# Fitting a nanobody to a DUF3850 domain

The target is a bacterial protein containing DUF3850, a domain of unknown function. The site on it combines a short helical stretch, several strands and their neighboring loops. The structures here are computational predictions, and every outcome comes from scoring their binding interfaces, with nothing measured.

Target sequence: MKHHDLKTWPPYFQDVMTGVKSFELRENDRDFAVGDTLCLREWDPQVSQYTMRAVTRRVVYVLPGGAFGLASTHVILGLGSI

Starting nanobody: DVQLVESGGGLVQPGGSLRLSCAYSGSISFFYLMDWYRQAPGKERELVAGIMHSPSTGADSTNYADSVKGRFTISRDSAKNTVYLQMNSLKPEDTAVYYCNAESPLSDGGYQYWGQGTQVTVSS

Structure prediction before any mutation:
């Protein structure tokens, strides 16, 4: 089980925090696996600063890229509660 | 195959106006953060203006450096894959190379795409 920190821009952060967005689409820059945890840290790219908000989710599903129109460099992560 | 192409720079008198264009293509899309930066001779590159789309609200948010607020306006025509910087009331201190920049919300590394820049010169 790995723990990943991910910069998450304010509009996407808000939607994950409220539960409206239950997935993350990301460049697959590490080996994400079911059972891993994500710390989504709110990052404002317009001022290049963390806002200090964060939310933690569990990876409950992994759809690797290379099919369904998803580029092989990307991954979709289904998010569940801790 | 990611490309950013700036245009619209030139020589203008103080108080004049210019509109810069940044055409984007390839993997760069409407959902990227699009910024204008500038770099004057002997100075560090500085943020001028940025535009970011919120998918959940359907609205854009804009950000400006204090030195250009009220004079510059960033906007987007998504049908043309183009971001604009309308520069009004230009001053000699606005003289710089202006760069378009794009950043993906999907990258954790903060990778940014840069154009080659367009020169703006404000002089009588």
């Amino acid at each position: 089980m790995k723990h990943h920190d991910l910069k998450t821009w304010p509009p996407y952060f808000q939607d994950v925090m409220t539960g409206v967005k239950s997935f993350e689409l990301r460049e697959n820059d590490r080996d994400f696996a079911v059972g891993d945890t994500l710390c989504l840290r709110e990052w404002d790219p317009q001022v290049s600063q963390y806002t200090m908000r964060a939310v933690t989710r569990r990876v409950v599903y992994v759809l690797p890229g290379g099919a369904f129109g998803l580029a092989s460099t990307h991954v979709i992560l289904g998010l569940g509660s801790i | 195959d990611v490309q950013l192409v700036e245009s619209g720079g030139g020589l203008v008198q103080p108080g004049g106006s210019l509109r810069l264009s940044c055409a984007y293509s390839g993997s760069i899309s409407f959902f990227y953060l699009m910024d204008w930066y500038r770099q004057a001779p002997g100075k560090e590159r500085e943020l001028v203006a940025g535009i970011m789309h919120s998918p959940s609200t359907g609205a854009d948010s804009t950000n400006y450096a204090d030195s250009v607020k009220g004079r510059f306006t960033i906007s987007r025509d998504s049908a043309k894959n183009t971001v604009y910087l309308q520069m009004n009331s230009l001053k000699p201190e606005d003289t710089a190379v202006y760069y378009c920049n794009a950043e993906s919300p999907l990258s954790d590394g903060g990778y940014q795409y840069w154009g080659q820049g367009t020169q703006v010169t404000v002089s009588s």

Residues are numbered sequentially along each chain, without an antibody numbering scheme. At the start, the binder's CDR1 and CDR2 loops rest against the target's Trp9, Pro45 and Gln46, and CDR2 also reaches the helix carrying Pro11, Tyr12 and Asp15. CDR3 runs past Trp9 to the target strand that includes Leu25 and Glu27. Each mutant is made from the working design, the best so far, and compared with it.

## CDR3 and the surface around Trp9

We begin with F31D+S104A+P105G+D108S. The binder's Phe31 and Ser104 only graze the target's Trp9, while Pro105 packs against Trp9 and Tyr12. The binder's Asp108 touches the target's Leu6, hydrogen-bonds to the Lys7 backbone and forms a salt bridge with Arg30, despite the like-charged Asp29 nearby.

This mutant scores far below the starting design, and its placement on the target is uncertain. Trading a rigid proline for glycine while removing a salt bridge could loosen CDR3, though no one edit can be blamed.

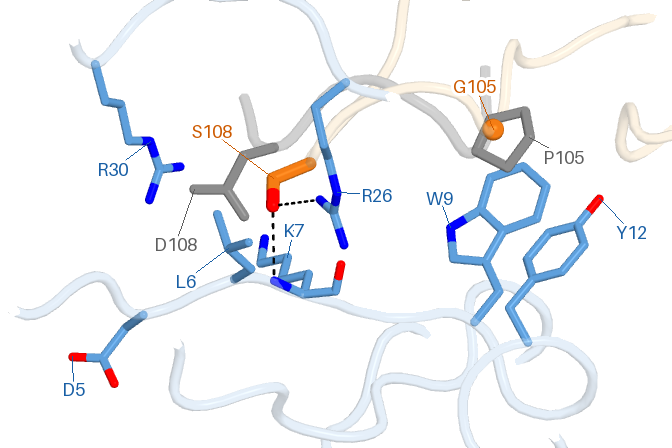
D108S and P105G near the target's Lys7, Trp9, Tyr12 and Arg30, with old side chains gray, new ones orange and target residues blue. Dashes in these pictures mark polar contacts in a single prediction; the description keeps to bonds found in a majority of the models.

In M52Q+S54M+P105E+S107K, the binder's Met52 starts out against the target's Trp9, Pro45 and Gln46, Ser54 against Pro11, and Pro105 against Trp9 and Tyr12. Its Ser107 brushes the target's Arg26 and Glu27.

The score falls far below the working design's, with no reliable binding mode predicted. Polar glutamine and charged glutamate may be poor substitutes for nonpolar groups beside aromatic rings.

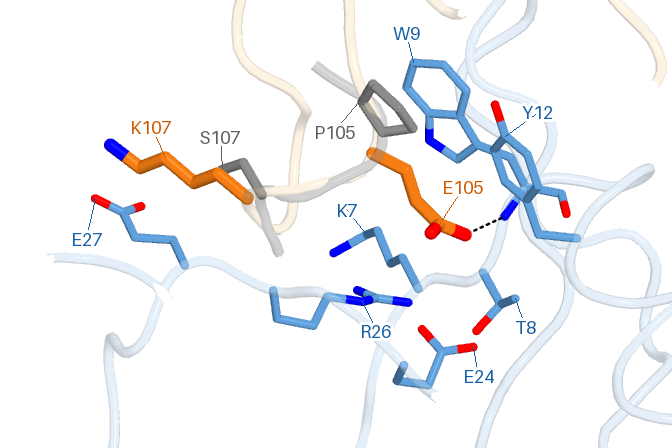
P105E and S107K with the target's Trp9, Tyr12, Arg26 and Glu27.

G109K adds a long, positive side chain to CDR3, where the binder's glycine makes no consistent contact.

It scores above the working design and takes its place. Lys109 only skims the target's Asp29, but the binder's Ser107 now packs against the target's Glu27 and hydrogen-bonds to it. The benefit may come from a better-seated loop, or from positive charge near an acidic patch.

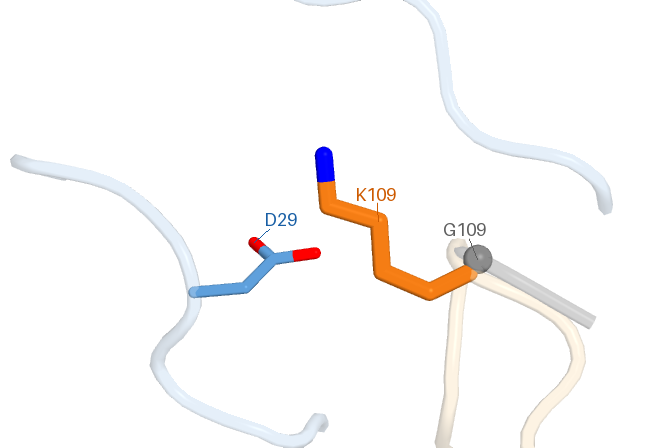
G109K beside the target's Asp29.

M52Y+S104N+P105L+K109S replaces the binder's Met52 and Pro105, both packed on the target's Trp9. It also changes Ser104 and Lys109, which lightly touch the target's Trp9 and Asp29 respectively.

The result is far below the working design, and the prediction cannot place the nanobody with confidence. Tyrosine and leucine can both pack against aromatics, so shape may be the problem, but the edits cannot be separated.

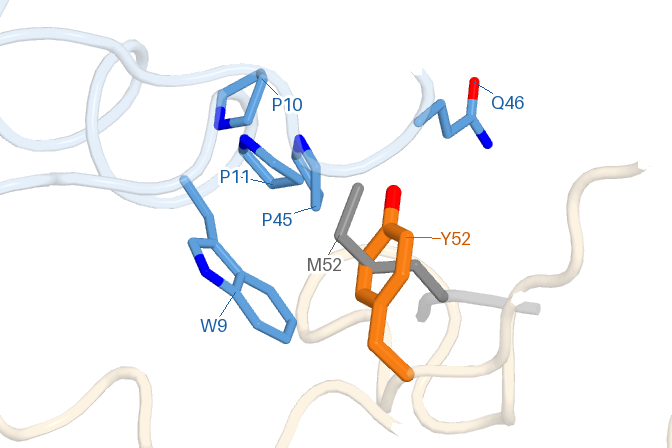
M52Y with the target's Trp9, Pro45 and Gln46.

## CDR2 at the Gln46 loop

G50S changes a CDR2 glycine that is only just in contact with the target's Gln46.

The mutant scores above its parent and becomes the working design. Ser50 packs against Gln46 and hydrogen-bonds to it. A small hydroxyl-bearing side chain probably fills spare room while giving the glutamine a polar partner.

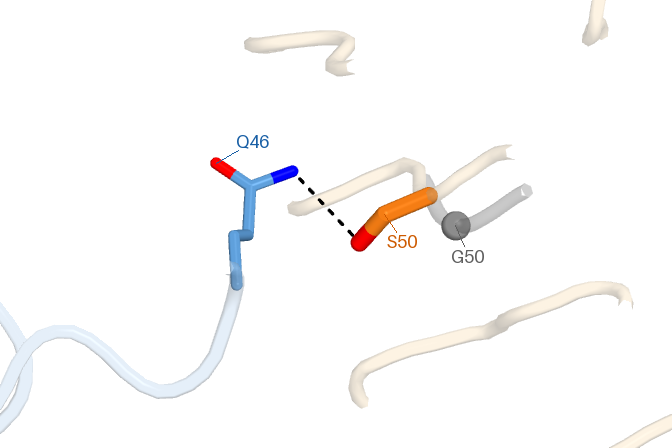
G50S next to the target's Gln46.

## The strand at Glu27 and its neighbors

L106S shrinks a binder leucine that packs on the target's Leu25, Arg26 and His74 and makes a backbone-to-backbone hydrogen bond with Glu27.

It scores about level with the working design and is not adopted. Ser106 keeps the backbone bond, still touches Leu25 and Arg26, and hydrogen-bonds to His74. That polar contact may offset the lost nonpolar surface.

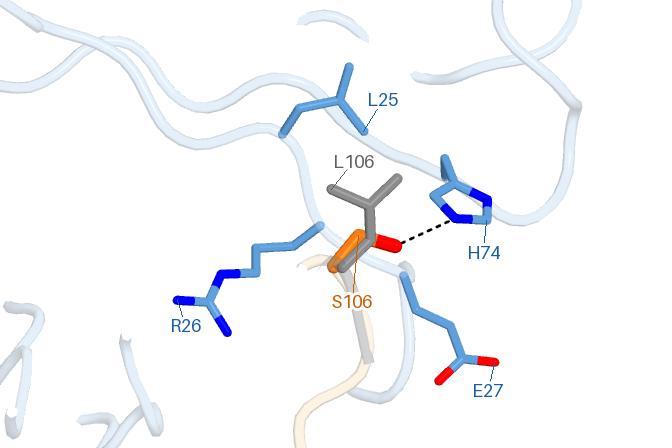
L106S among the target's Leu25, Arg26, Glu27 and His74.

F31L+E103R+L106S+Y111T repeats that swap of the strand-facing leucine in a larger set. The binder's Phe31 grazes the target's Trp9 and Tyr12, Glu103 packs on Trp9, and Tyr111 has no regular partner.

Together these score above the working design, and all four are carried forward. Arg103 still packs on the target's Trp9 and adds a hydrogen bond to the Pro45 backbone, while Ser106 again bonds to His74. Leu31 remains peripheral and Thr111 makes no lasting contact. Arginine is a plausible contributor, since it can lie against an aromatic ring and donate hydrogen bonds as glutamate cannot, but it is never tested alone.

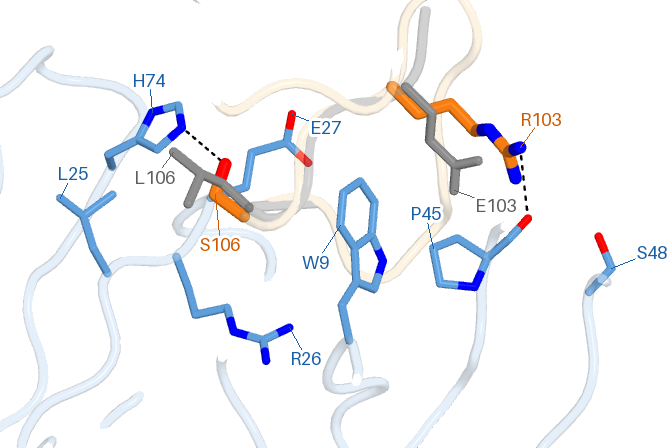
L106S and E103R with the target's Trp9, Glu27, Pro45 and His74.

L31K+L33I+S56Y+S107V spans all three binder loops. Leu31 sits at the fringe of the target's Trp9 and Tyr12, and Leu33 packs on Trp9, Pro45 and Gln46. The binder's Ser56 and Ser107 hydrogen-bond to the target's Asp15 and Glu27 respectively.

This combination lands far below the working design, without a trustworthy docked structure. Valine cannot supply serine's hydroxyl and tyrosine holds its own much farther out, so both bonds to acidic residues may be at risk.

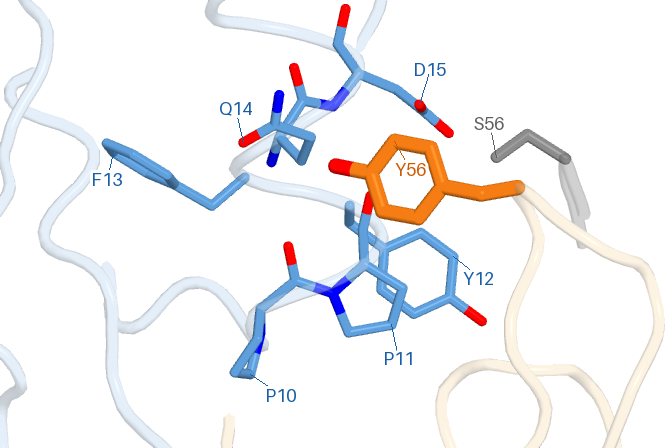
S56Y near the target's Pro11, Tyr12 and Asp15, with the mutant laid onto the earlier design's pose.

L31N+S104A+P105G+S107P alters the binder's Leu31 and Ser104, both marginal at the target's Trp9. It also removes Pro105 from Trp9 and Tyr12, and Ser107 from its bond with Glu27.

The mutant scores far below the working design. Pro107 packs on the target's Lys7 and Trp9, and the other edited residues lose steady contact. The binder's Ser106 gives up Leu25 and its backbone bond to Glu27. New contacts appear, including a salt bridge from the binder's Asp108 to the target's Arg26, but moving the proline seems to pull CDR3 out of register.

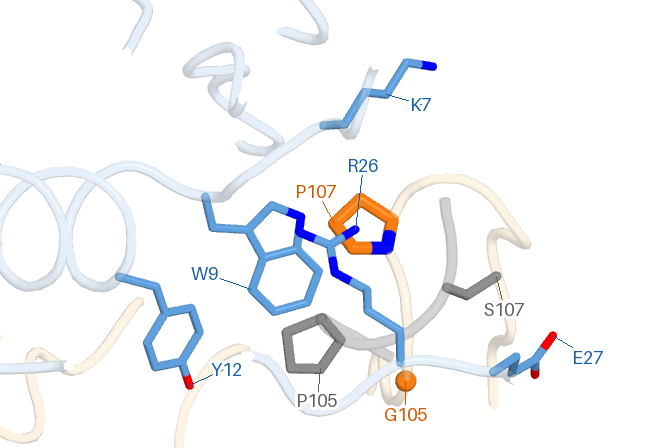
S107P and P105G with the target's Lys7, Trp9, Tyr12 and Glu27.

S107L changes only the binder serine that hydrogen-bonds to the target's Glu27.

That is enough to put the score far below the working design's. Leucine packs against Glu27 but cannot bond to its carboxylate, so a charged group probably trades a polar partner for a greasy neighbor. The binder's Asp108 also no longer sits close to the target's Asp29, without any rescue.

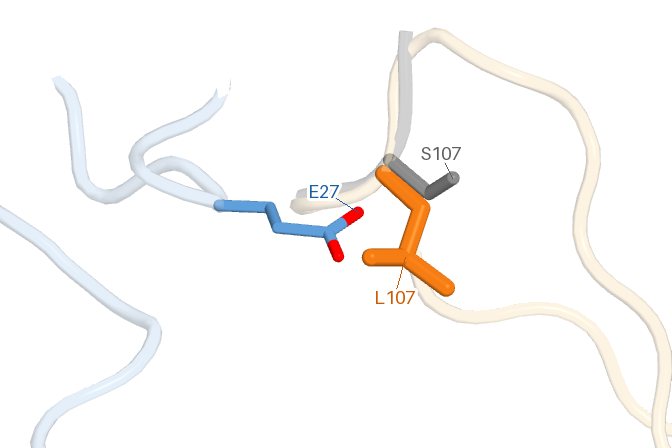
S107L beside the target's Glu27.

## CDR3 between the aromatic rings and the strand

P105V swaps the binder proline lying on the target's Trp9 and Tyr12 for a nonpolar residue of similar size.

Valine scores far below proline. It packs on the same rings, and the binder's Asp108 even gains a salt bridge to the target's Arg26, so the contacts do not explain the drop. Proline's ring restricts the backbone and may hold the loop in shape, which would fit the other replacements tried here.

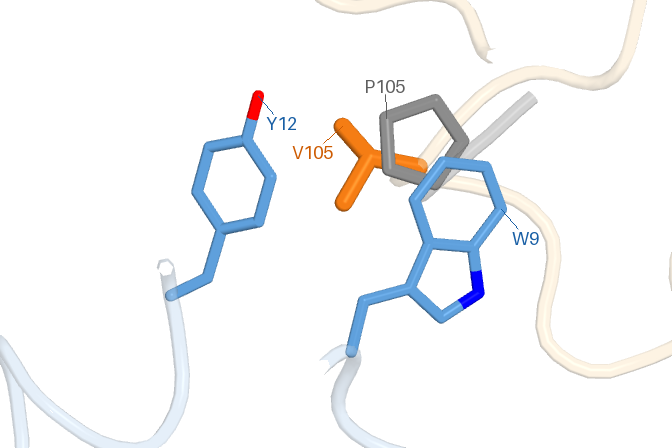
P105V against the target's Trp9 and Tyr12.

L31I+P105Y+S107H+D108S edits the binder's peripheral Leu31, the ring-packing Pro105, and Ser107, partner of the target's Glu27. It also replaces Asp108, which holds the target's Lys7 backbone and Arg30.

The score comes in far below that of the working design. Tyr105 touches a broad patch of the target, including Trp9 and Tyr12, and hydrogen-bonds to Glu24 and Arg26. His107 rests on the target's His74, Ser108 bonds to Glu27 and Asp29, and Ile31 has no steady contact. These new interactions apparently cannot replace the original loop arrangement and its salt bridge.

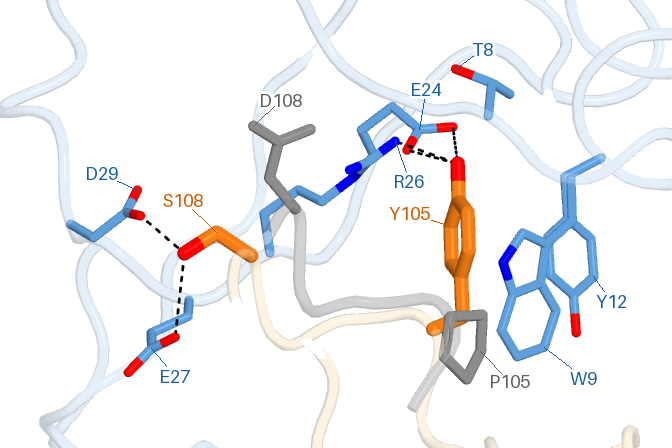
P105Y and D108S with the target's Trp9, Tyr12, Glu24, Arg26, Glu27 and Asp29.

S106Y enlarges the binder serine that touches the target's Leu25 and Arg26 and hydrogen-bonds to His74 and the Glu27 backbone.

It scores below the working design. Tyrosine keeps the backbone bond and packs on Leu25, Arg26 and His74, but the hydrogen bond to His74 goes, as does the packing of the binder's Ser50 on the target's Gln46. Since leucine does about as well as serine here, that bond is unlikely to be the whole story; the ring may be too bulky.

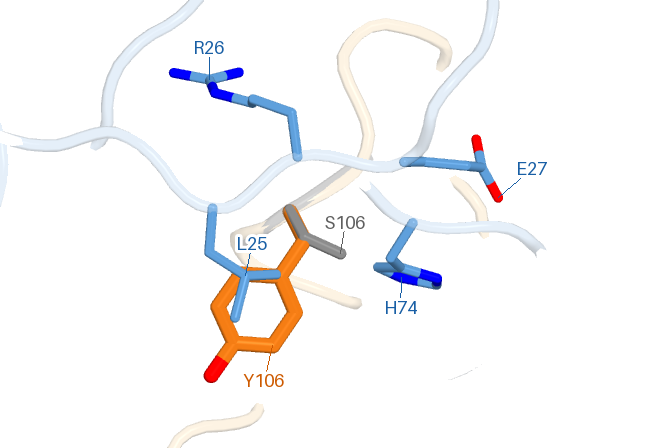
S106Y among the target's Leu25, Arg26, Glu27 and His74.

S104L places a larger, nonpolar side chain where the binder's serine only brushes the target's Trp9.

This mutant scores below the working design. Leucine makes no better contact with Trp9. The binder's Arg103 gains packing on the target's Pro45, but Ser106 loses its bond to His74, suggesting a small shift in the loop.

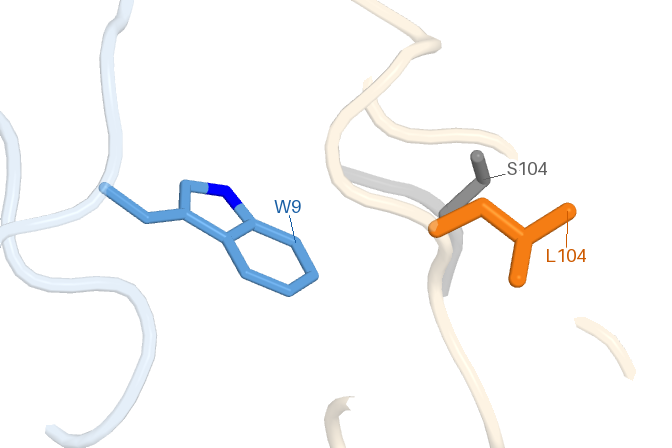
S104L near the target's Trp9.

S104I tries isoleucine in place of the same lightly touching serine.

The score drops far below the working design's. Ile104 just reaches the target's Trp9 and Glu27. Neighboring CDR3 residues gain contacts, but the binder's Leu33 stops packing on the target's Gln46, and Met52 on Trp9. Bulk here seems to disturb the fit, perhaps more so when it branches close to the backbone.

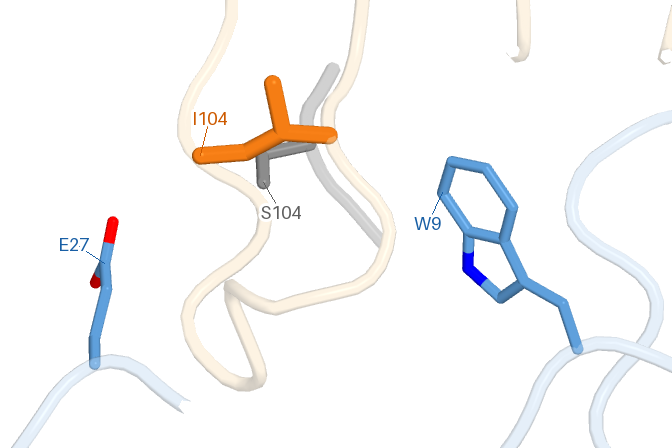
S104I with the target's Trp9 and Glu27.

S50D+I51M+S107Y+D108V changes the binder's Ser50, bonded to the target's Gln46, and Ile51, which grazes it. In CDR3 it replaces Ser107 and Asp108, the partners of the target's Glu27 and of Lys7 and Arg30.

The mutant scores far below the working design. Asp50 and Met51 preserve the contacts with Gln46. Tyr107 instead packs on the target's Arg26, Val108 loses steady contact, and the binder's Ser106 comes away from Leu25 and Arg26. The loss of CDR3's polar anchors is the likelier cause, though it is not isolated.

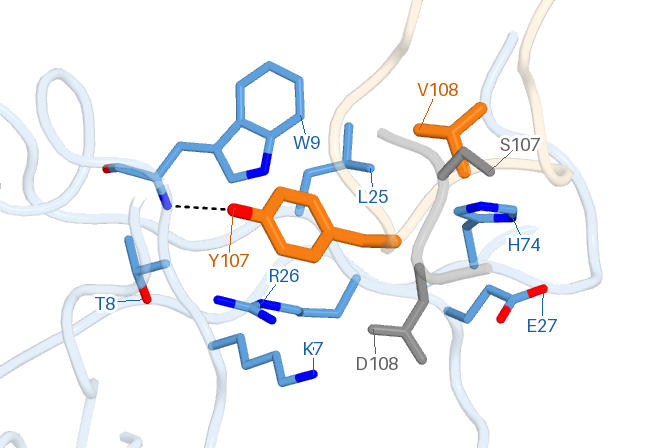
D108V and S107Y near the target's Lys7, Trp9, Arg26 and Glu27, with the old binder laid onto the new pose.

## The whole interface

The best design carries F31L+G50S+E103R+L106S+G109K+Y111T. It scores far above the starting nanobody, and its interface is predicted with confidence.

Final nanobody: DVQLVESGGGLVQPGGSLRLSCAYSGSISFLYLMDWYRQAPGKERELVASIMHSPSTGADSTNYADSVKGRFTISRDSAKNTVYLQMNSLKPEDTAVYYCNARSPSSDKGTQYWGQGTQVTVSS

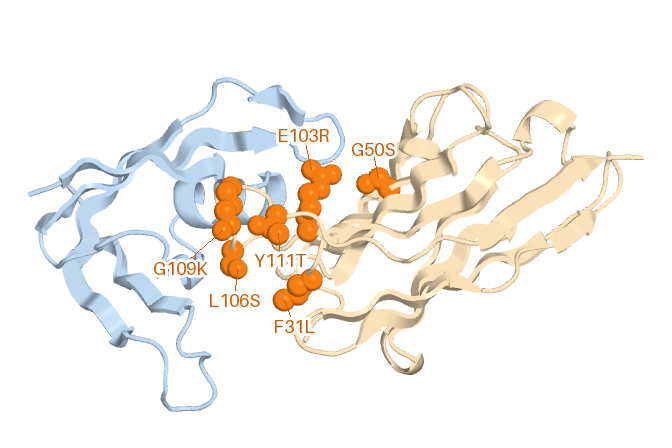
The final complex, with the target pale blue, the binder pale orange and the side chains that differ from the start shown as orange spheres.

The predictions favor a binder that surrounds the target's Trp9, here with Leu33, Met52, Arg103 and Pro105. Proline at 105, which also covers the target's Tyr12, outscores even the similarly sized valine. Small polar side chains suit the edges: the binder's Ser50 bonds to the target's Gln46, helped by the framework's Ser61, while Ser56 bonds to Asp15 and Ser107 to Glu27.

Along the strand, binder position 106 pairs with the target's Glu27 backbone and accepts serine or leucine. Lysine is preferred to glycine at 109. Asp108 anchors the loop to the target's Lys7 and Arg30 and looks worth keeping, though it is only ever changed alongside other residues.

The models disfavor replacing the binder's Pro105, putting leucine or isoleucine at 104 or tyrosine at 106, and exchanging the Ser107 hydroxyl for a nonpolar side chain. Extra contacts appear to count for little when they come at the expense of CDR3's shape and polar partners.